The most distinctive residue of this site is a tryptophan on the target, a broad aromatic side chain that can both pack against a neighbor and form a hydrogen bond. The target is a DUF5615 domain-containing protein from Chloroflexota, and the binder is a minibinder of 89 residues. Every structure and every outcome below was computed, not measured, so whether any of these designs really binds is still untested.

Target sequence: MPHAEISPGLGVLLDQNVPLAVAAWLRRRQSKWNVFHILELGLDGCTDREAFDWAQANRCVIITFDNDFADRRSFASLENYGIILLRVRPTTSEEAQGALRRLFDQTEEKDLQCCLVIVARSRIRIRPRTVQEFGS
Starting binder sequence: SEEEEKKKLKKEAKKVAKEIEKILKEIKKLIFSGFSKRALKMLYRIYKYFKRQYKLAVKSDSLEALQRLLIQLKRHLEYVKRKHREAQQ

Co-folded model of the target and the binder:
């Protein structure tokens, strides 16, 4: 069909410490998304930089519990397709799904792209990507 | 007809599958030439992941699954090519 082109859905890479059940849950909830998990890719033991580089090249938003991804000196200031930092405790599948559900209820897919999104129990902060100029 | 449309979908699925196989062969060729042992191990694990996804997409008999996989593989091939160029410096 000339007008039936496949449009790519949002790419998502779940960090190693995000439970695998969250990936399954996301795939059911967002059937058009392309959901990857570090453990499924066989990348357990890769560095955060290697995961970041793959996510950027594959146009994936990263979902993580790791505050280091929000660090402006390392990842948040670099070109990326988005970082969703889950600040919930405990770091269980239920808590992660709850945080993501709240985020999705308050945002659209476009709001997640190329942004640092911080999701806590009571508050969601969305910050556009900040490119740090050379010459500190 | 419904039968004719089904035949067209199967023909398109075969075309997409052939492109996927071509890309997987190119990835395999690149990852075994000029990478460090550590980089090869990482890239081979990702290659195995995509090989598994291809087998599942074929078994599902889903043109959409194959088309989505093709898009993902084109992006990953570009990543492998970039890393390959960097490794040649």

That tryptophan is target Trp54. In the starting model, binder helix 3 met it with Tyr79, which packed against it, and His76, which hydrogen-bonded to it. Farther along helix 3, Arg75 lay by target Asn58 and Arg59, Arg68 by target Lys32, and Gln67 by target Ile6, while Glu64 formed a salt bridge with target Lys32. Helix 2 covered the other side: Tyr49 and Phe50 packed on target Phe36, Met42 and Ile46 on target Leu43, and Arg38 paired with target Glu50. Each trial below changed the best design so far, called the parent.

Trial 1 made three replacements: Tyr49 to Leu, Gln67 to Met and Arg75 to Gly. The result was much less likely to bind, by the model, and the parent stayed as it was. Tyr49 had packed on target Phe36, Glu40 and Leu41, Gln67 on target Ile6, and Arg75 on target Asn58 and Arg59, despite sharing a positive charge with Arg59. The model could not place the variant with confidence, so its new contacts are unknown. Leucine is greasy but has no aromatic ring, which may be part of the cost, though three changes came together.

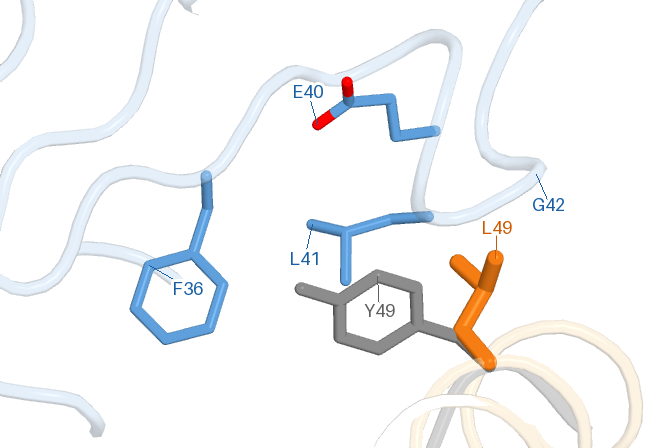
Tyr49 to Leu, with the old side chain in gray, the new one in orange and target Phe36, Glu40, Leu41 and Gly42 in blue, the variant being laid onto the earlier design's pose. These views use one predicted model apiece and draw its polar contacts as dashes; the discussion ignores those that don't recur across predictions.

Trial 2 paired Arg45 to Leu with Phe50 to Trp, both on helix 2. By the model, this version was also much less likely to bind, and the parent was kept. Arg45 had packed on target Gly42 and hydrogen-bonded to its backbone, and Phe50 had packed on target Phe36. No reliable placement came back for either new side chain. Tryptophan is bulkier than phenylalanine and may not have fitted, but the pair cannot be separated.

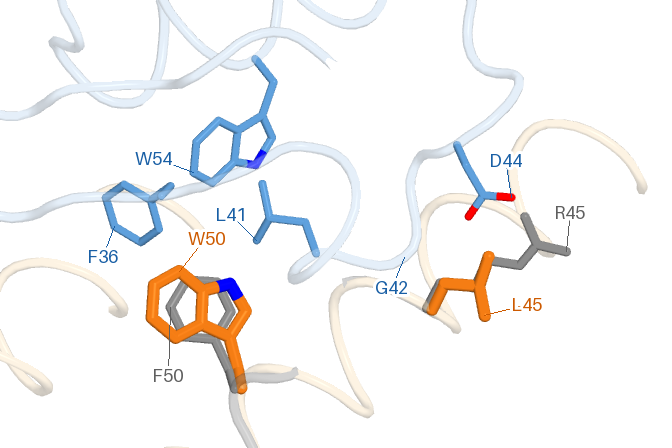
Arg45 to Leu and Phe50 to Trp, laid onto the earlier design's pose, near target Phe36, Leu41, Gly42, Asp44 and Trp54.

Trial 3 turned to helix 3, with Glu64 to Asp and Tyr79 to Val. The model judged the result much less likely to bind, leaving the parent in place. Glu64 had held a salt bridge with target Lys32, and Tyr79 had packed on target Trp54 and Ala57. The variant's pose was too uncertain to show what replaced them. Valine is small and has no ring to set against a tryptophan, a plausible source of some of the loss.

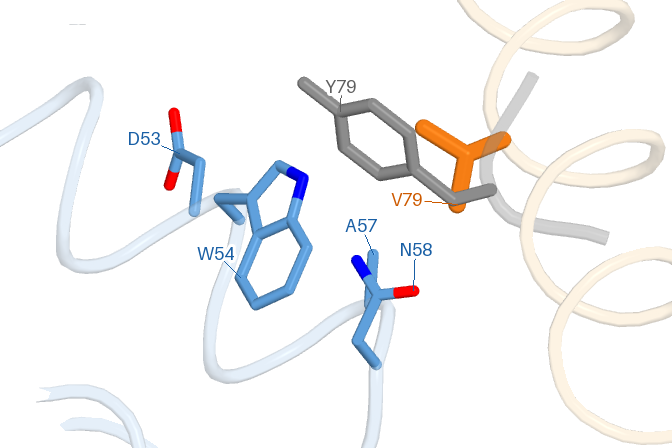
Tyr79 to Val, near target Asp53, Trp54, Ala57 and Asn58.

Trial 4 combined Arg68 to Glu with Tyr79 to Met. Once more the variant was much less likely to bind, by the model, and the parent did not change. Arg68 had packed on target Lys32, and Tyr79 had covered target Trp54 and Ala57. A glutamate near a lysine looks favorable on paper, so charge alone does not account for the drop. With no dependable pose, the contacts cannot say which replacement did the harm.

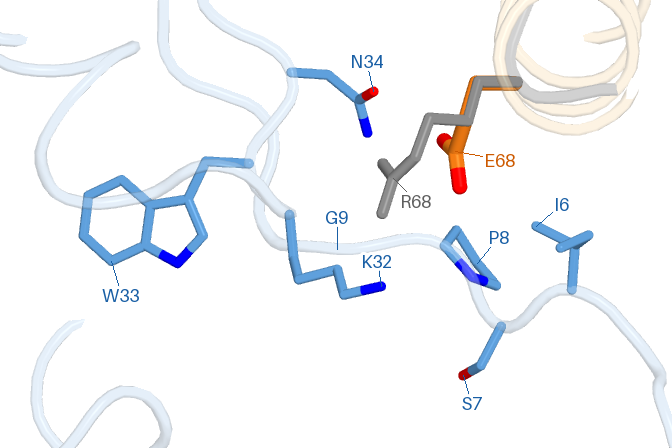
Arg68 to Glu, laid onto the earlier design's pose, near target Ile6, Ser7, Pro8, Gly9, Lys32, Trp33 and Asn34.

Trial 5 tested one replacement alone, Arg45 to Thr. It too came out much less likely to bind, by the model, so the parent carried on. Arg45 had packed on target Gly42 and hydrogen-bonded to that residue's backbone; the threonine could not be placed with confidence. Here the loss does belong to this replacement, but the contacts do not show why it was so large.

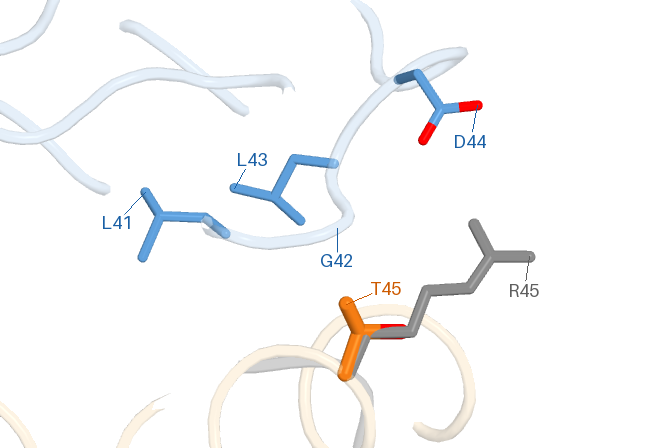
Arg45 to Thr, laid onto the earlier design's pose, near target Leu41, Gly42, Leu43 and Asp44.

Trial 6 was another single replacement, Tyr79 to Ala. By the model it was less likely to bind, a plain loss, and the parent was retained. This time the new contacts could be read. Ala79 still packed on target Ala57 but no longer on target Trp54, and the neighboring His76 lost its hydrogen bond to that tryptophan. Alanine is probably too small to cover the aromatic surface that tyrosine had covered.

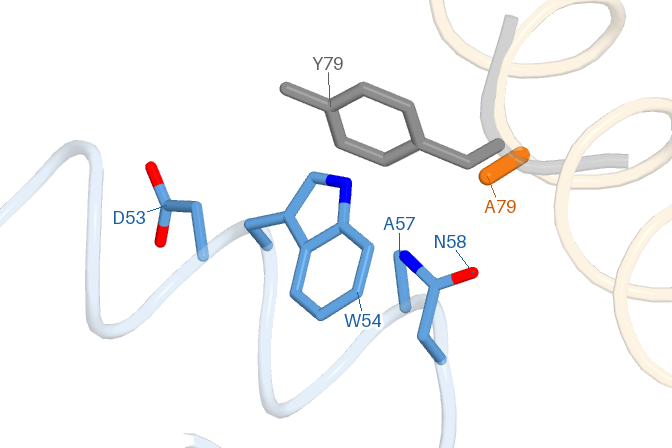
Tyr79 to Ala, near target Asp53, Trp54, Ala57 and Asn58.

Trial 7 returned to Tyr49, now to Met, along with Gln67 to Leu. The model rated the variant much less likely to bind, and the parent stood. The contacts at stake were those of Tyr49 with target Phe36, Glu40 and Leu41, and of Gln67 with target Ile6. Neither new side chain had a trustworthy position. Methionine is long and greasy but not aromatic, which may matter beside target Phe36.

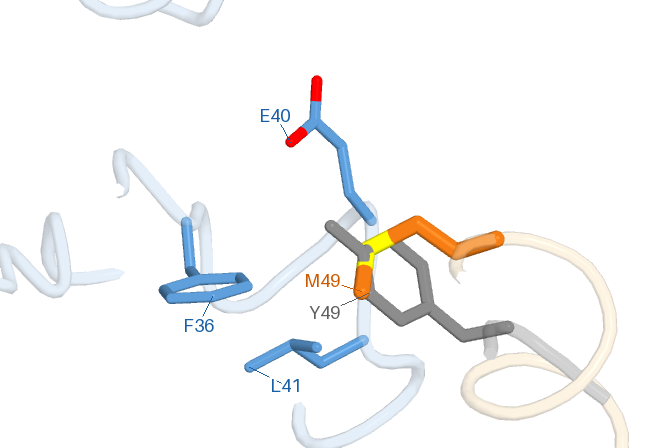
Tyr49 to Met, near target Phe36, Glu40 and Leu41.

Trial 8 replaced three residues: Phe50 to Arg, Arg75 to Ile and Arg82 to Met. This combination was much less likely to bind, by the model, and was not carried forward. Phe50 had packed on target Phe36, Arg75 on target Asn58 and Arg59, and Arg82 had made only slight contact with target Asp53 and Ala57. The pose was again unreliable. Putting a charged arginine where phenylalanine had met another phenylalanine is one likely problem, though not an isolated one.

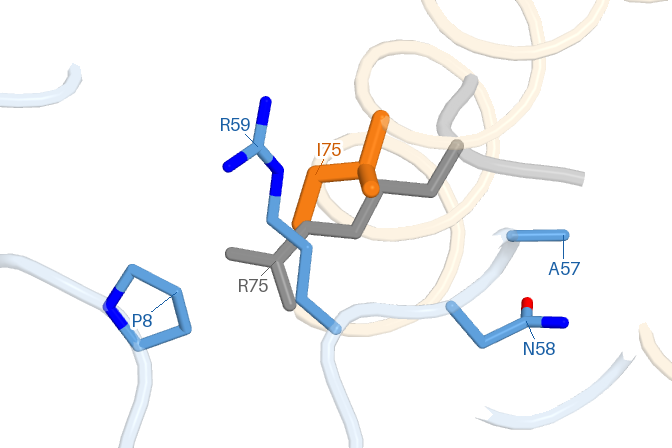
Arg75 to Ile, near target Pro8, Ala57, Asn58 and Arg59.

Trial 9 brought Tyr49 to Arg, Phe50 to Tyr and Arg68 to Trp. It was much less likely to bind, by the model, so the parent remained the starting design. Tyr49 had packed on target Phe36, Glu40 and Leu41, Phe50 on target Phe36, and Arg68 on target Lys32. None of the new contacts could be trusted. Arginine at 49 gives up an aromatic ring for a charge, which may have hurt, but the trial cannot assign blame.

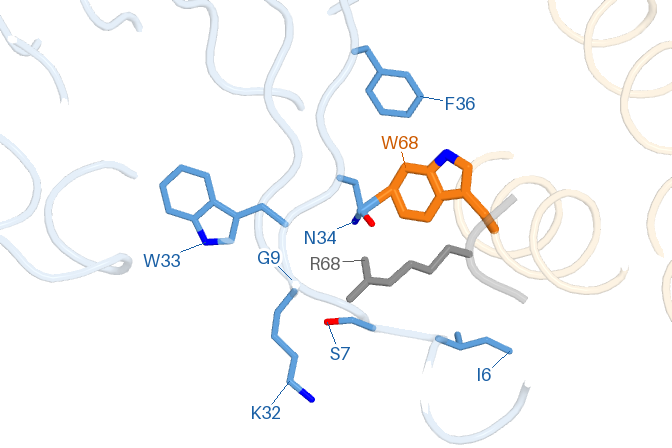
Arg68 to Trp, near target Ile6, Ser7, Gly9, Lys32, Trp33, Asn34 and Phe36.

Trial 10 made a single replacement, Phe50 to Leu. The variant was more likely to bind, by the model, and became the new parent. Curiously, Leu50 only grazed target Phe36, where Phe50 had packed on it. The contacts therefore do not explain the gain, although the gain does belong to this replacement.

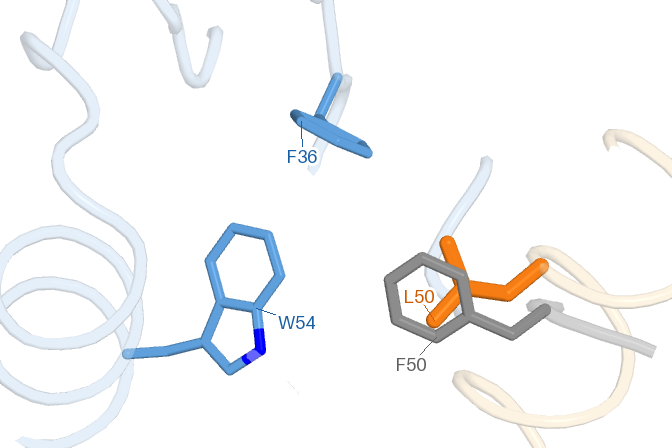
Phe50 to Leu, near target Phe36 and Trp54.

Trial 11 started from that Leu50 parent and made three conservative replacements: Arg38 to Lys, Ile46 to Val and Lys83 to Arg. The outcome was much less likely to bind, by the model, and Leu50 stayed in an otherwise unchanged parent. Arg38 had a salt bridge with target Glu50 and Lys83 one with target Asp53, while Ile46 packed on target Leu41 and Leu43 and shared a backbone-to-backbone hydrogen bond with Leu41. Charge was kept at both ends and valine is only slightly smaller than isoleucine, so neither charge nor size readily explains so large a drop.

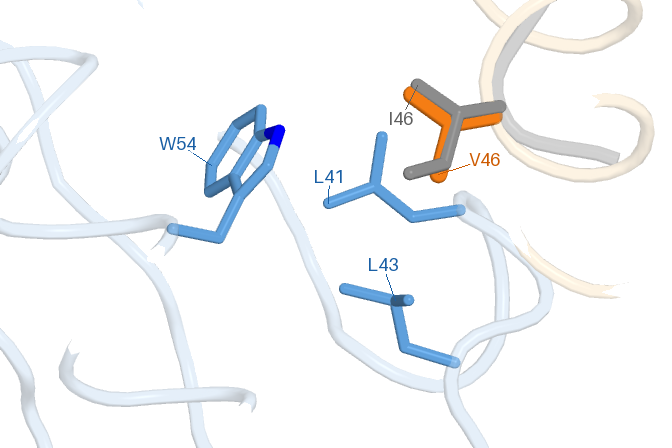
Ile46 to Val, laid onto the earlier design's pose, near target Leu41, Leu43 and Trp54.

Trial 12 joined Lys8 to Glu, on helix 1, with Arg68 to Asn. By the model it was about as likely to bind as the parent, which was kept. Residue 8 had no steady target contact before or after. Arg68 had packed on target Lys32, hydrogen-bonded to the backbone of target Ser31 and, through its own backbone, to target Asn34. Asn68 kept a hydrogen bond with Asn34, and Glu64 regained a salt bridge with Lys32. These gains and losses may have roughly cancelled.

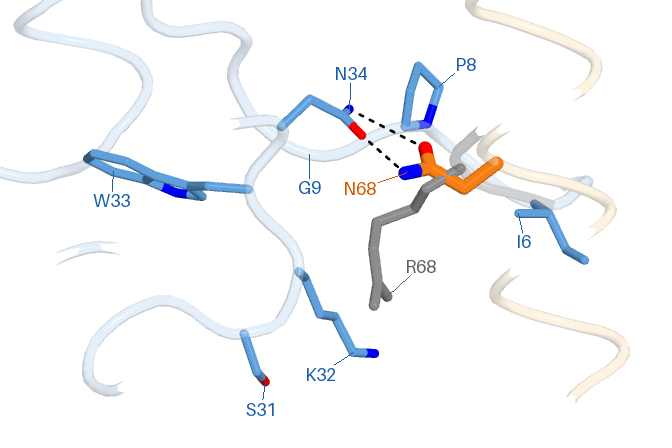
Arg68 to Asn, near target Ile6, Pro8, Gly9, Ser31, Lys32, Trp33 and Asn34.

Trial 13 combined Arg45 to Gly with Arg75 to Trp. This variant was more likely to bind, by the model, and both replacements passed into the new parent. Gly45 gave up a salt bridge with target Asp44 and the contacts with target Gly42, keeping only a light touch on target Leu41. Trp75 still packed on target Asn58 and Arg59 and added target Pro8, while Arg68 lost its hydrogen bond to Ser31's backbone. Tryptophan's broad surface may have helped, but the two changes were not tested apart.

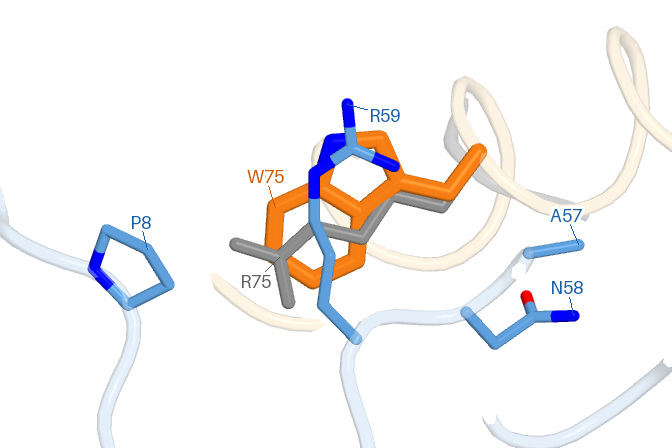
Arg75 to Trp, near target Pro8, Ala57, Asn58 and Arg59.

Trial 14 made Met42 to Leu and Leu50 to Phe, the second restoring the original residue. The model found the pair more likely to bind, and it became the parent. Leu42 kept its packing on target Leu43 but not on target Glu50. Phe50 now packed on both target Phe36 and Trp54. Elsewhere, Gln72 exchanged a hydrogen bond with target Asn58 for one with target Asn34, and Arg82 lost a salt bridge with target Asp53. The added aromatic contact at 50 may have outweighed that loss.

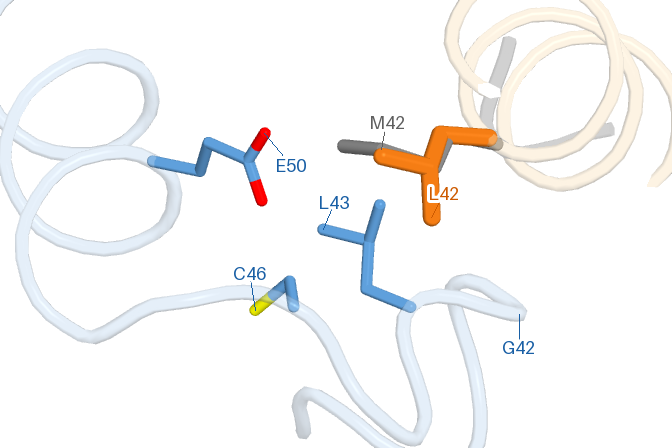
Met42 to Leu, near target Gly42, Leu43, Cys46 and Glu50.

Trial 15 made Ile46 to Pro, Arg68 to Asn and His76 to Glu. It was more likely to bind, by the model, and all three were carried forward. Pro46 kept its packing on target Leu43 but lost both the packing and the backbone hydrogen bond with target Leu41. Asn68 traded contacts with target Lys32 for a hydrogen bond with target Asn34. Glu76 hydrogen-bonded to target Trp54 and Asn58, and Leu42 regained contact with target Glu50. The polar fit at 76 is one possible reason, shared with two other changes.

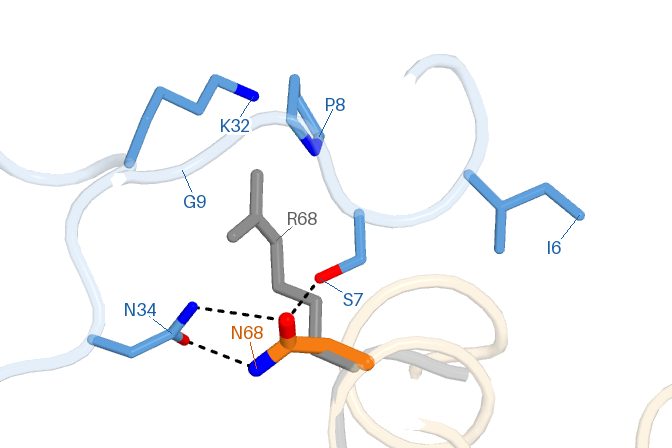
Arg68 to Asn, near target Ile6, Ser7, Pro8, Gly9, Lys32 and Asn34.

Trial 16 tried Tyr49 to Gln and Tyr79 to Trp. The model called it much less likely to bind, and the parent held. Tyr49 had packed on target Phe36, Glu40 and Leu41, and Tyr79 on target Trp54 and Ala57. The variant had no dependable pose. Glutamine offers polarity but no ring, a likely weakness at 49, while tryptophan at 79 stayed aromatic and still did not rescue the pair.

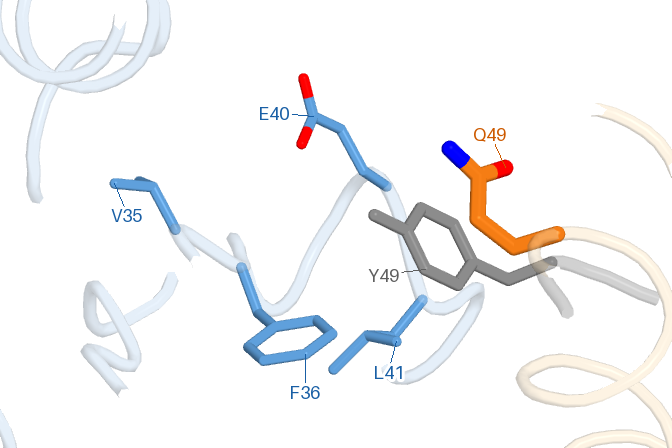
Tyr49 to Gln, laid onto the earlier design's pose, near target Val35, Phe36, Glu40 and Leu41.

The best design overall was therefore the one from trial 15, much more likely to bind than the start, by the model, with a confidently predicted interface. It differs from the start by Leu42, Gly45, Pro46, Asn68, Trp75 and Glu76; position 50 is phenylalanine again.

Final binder sequence: SEEEEKKKLKKEAKKVAKEIEKILKEIKKLIFSGFSKRALKLLYGPYKYFKRQYKLAVKSDSLEALQNLLIQLKWELEYVKRKHREAQQ

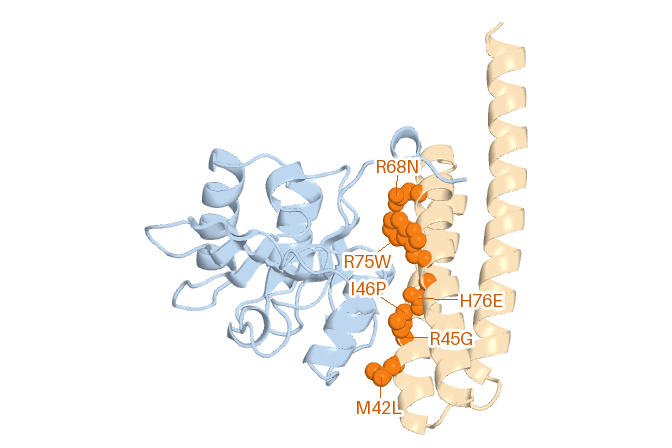
The whole final complex, with the target in pale blue, the binder in pale orange and the side chains that differ from the start as orange spheres.

What the predictions favor is an aromatic core with polar partners around it. At 49 and 79 they favor keeping tyrosine, against target Phe36 and Trp54 respectively. Every substitute tried at either position lost, though only alanine at 79 was tested alone. Position 50 suits phenylalanine or leucine; tryptophan, tyrosine and arginine there all came in losing combinations.

At the edges, the winning designs carried tryptophan at 75, on target Asn58 and Arg59, and glutamate at 76, hydrogen-bonded to target Trp54 and Asn58. Asparagine at 68, reaching target Asn34, was neutral in one combination and part of a gain in another. Leucine at 42 and proline at 46 suit the greasy patch at target Leu43. Position 45 remains a puzzle: threonine alone lost heavily, yet glycine arrived in a winning pair.

The salt bridges from Arg38, Glu64 and Lys83 to target Glu50, Lys32 and Asp53 are worth keeping, since even replacements of like charge appeared only in losing sets. The clearest things to avoid are shrinking Tyr79 to alanine and, with less certainty, giving up the ring at 49.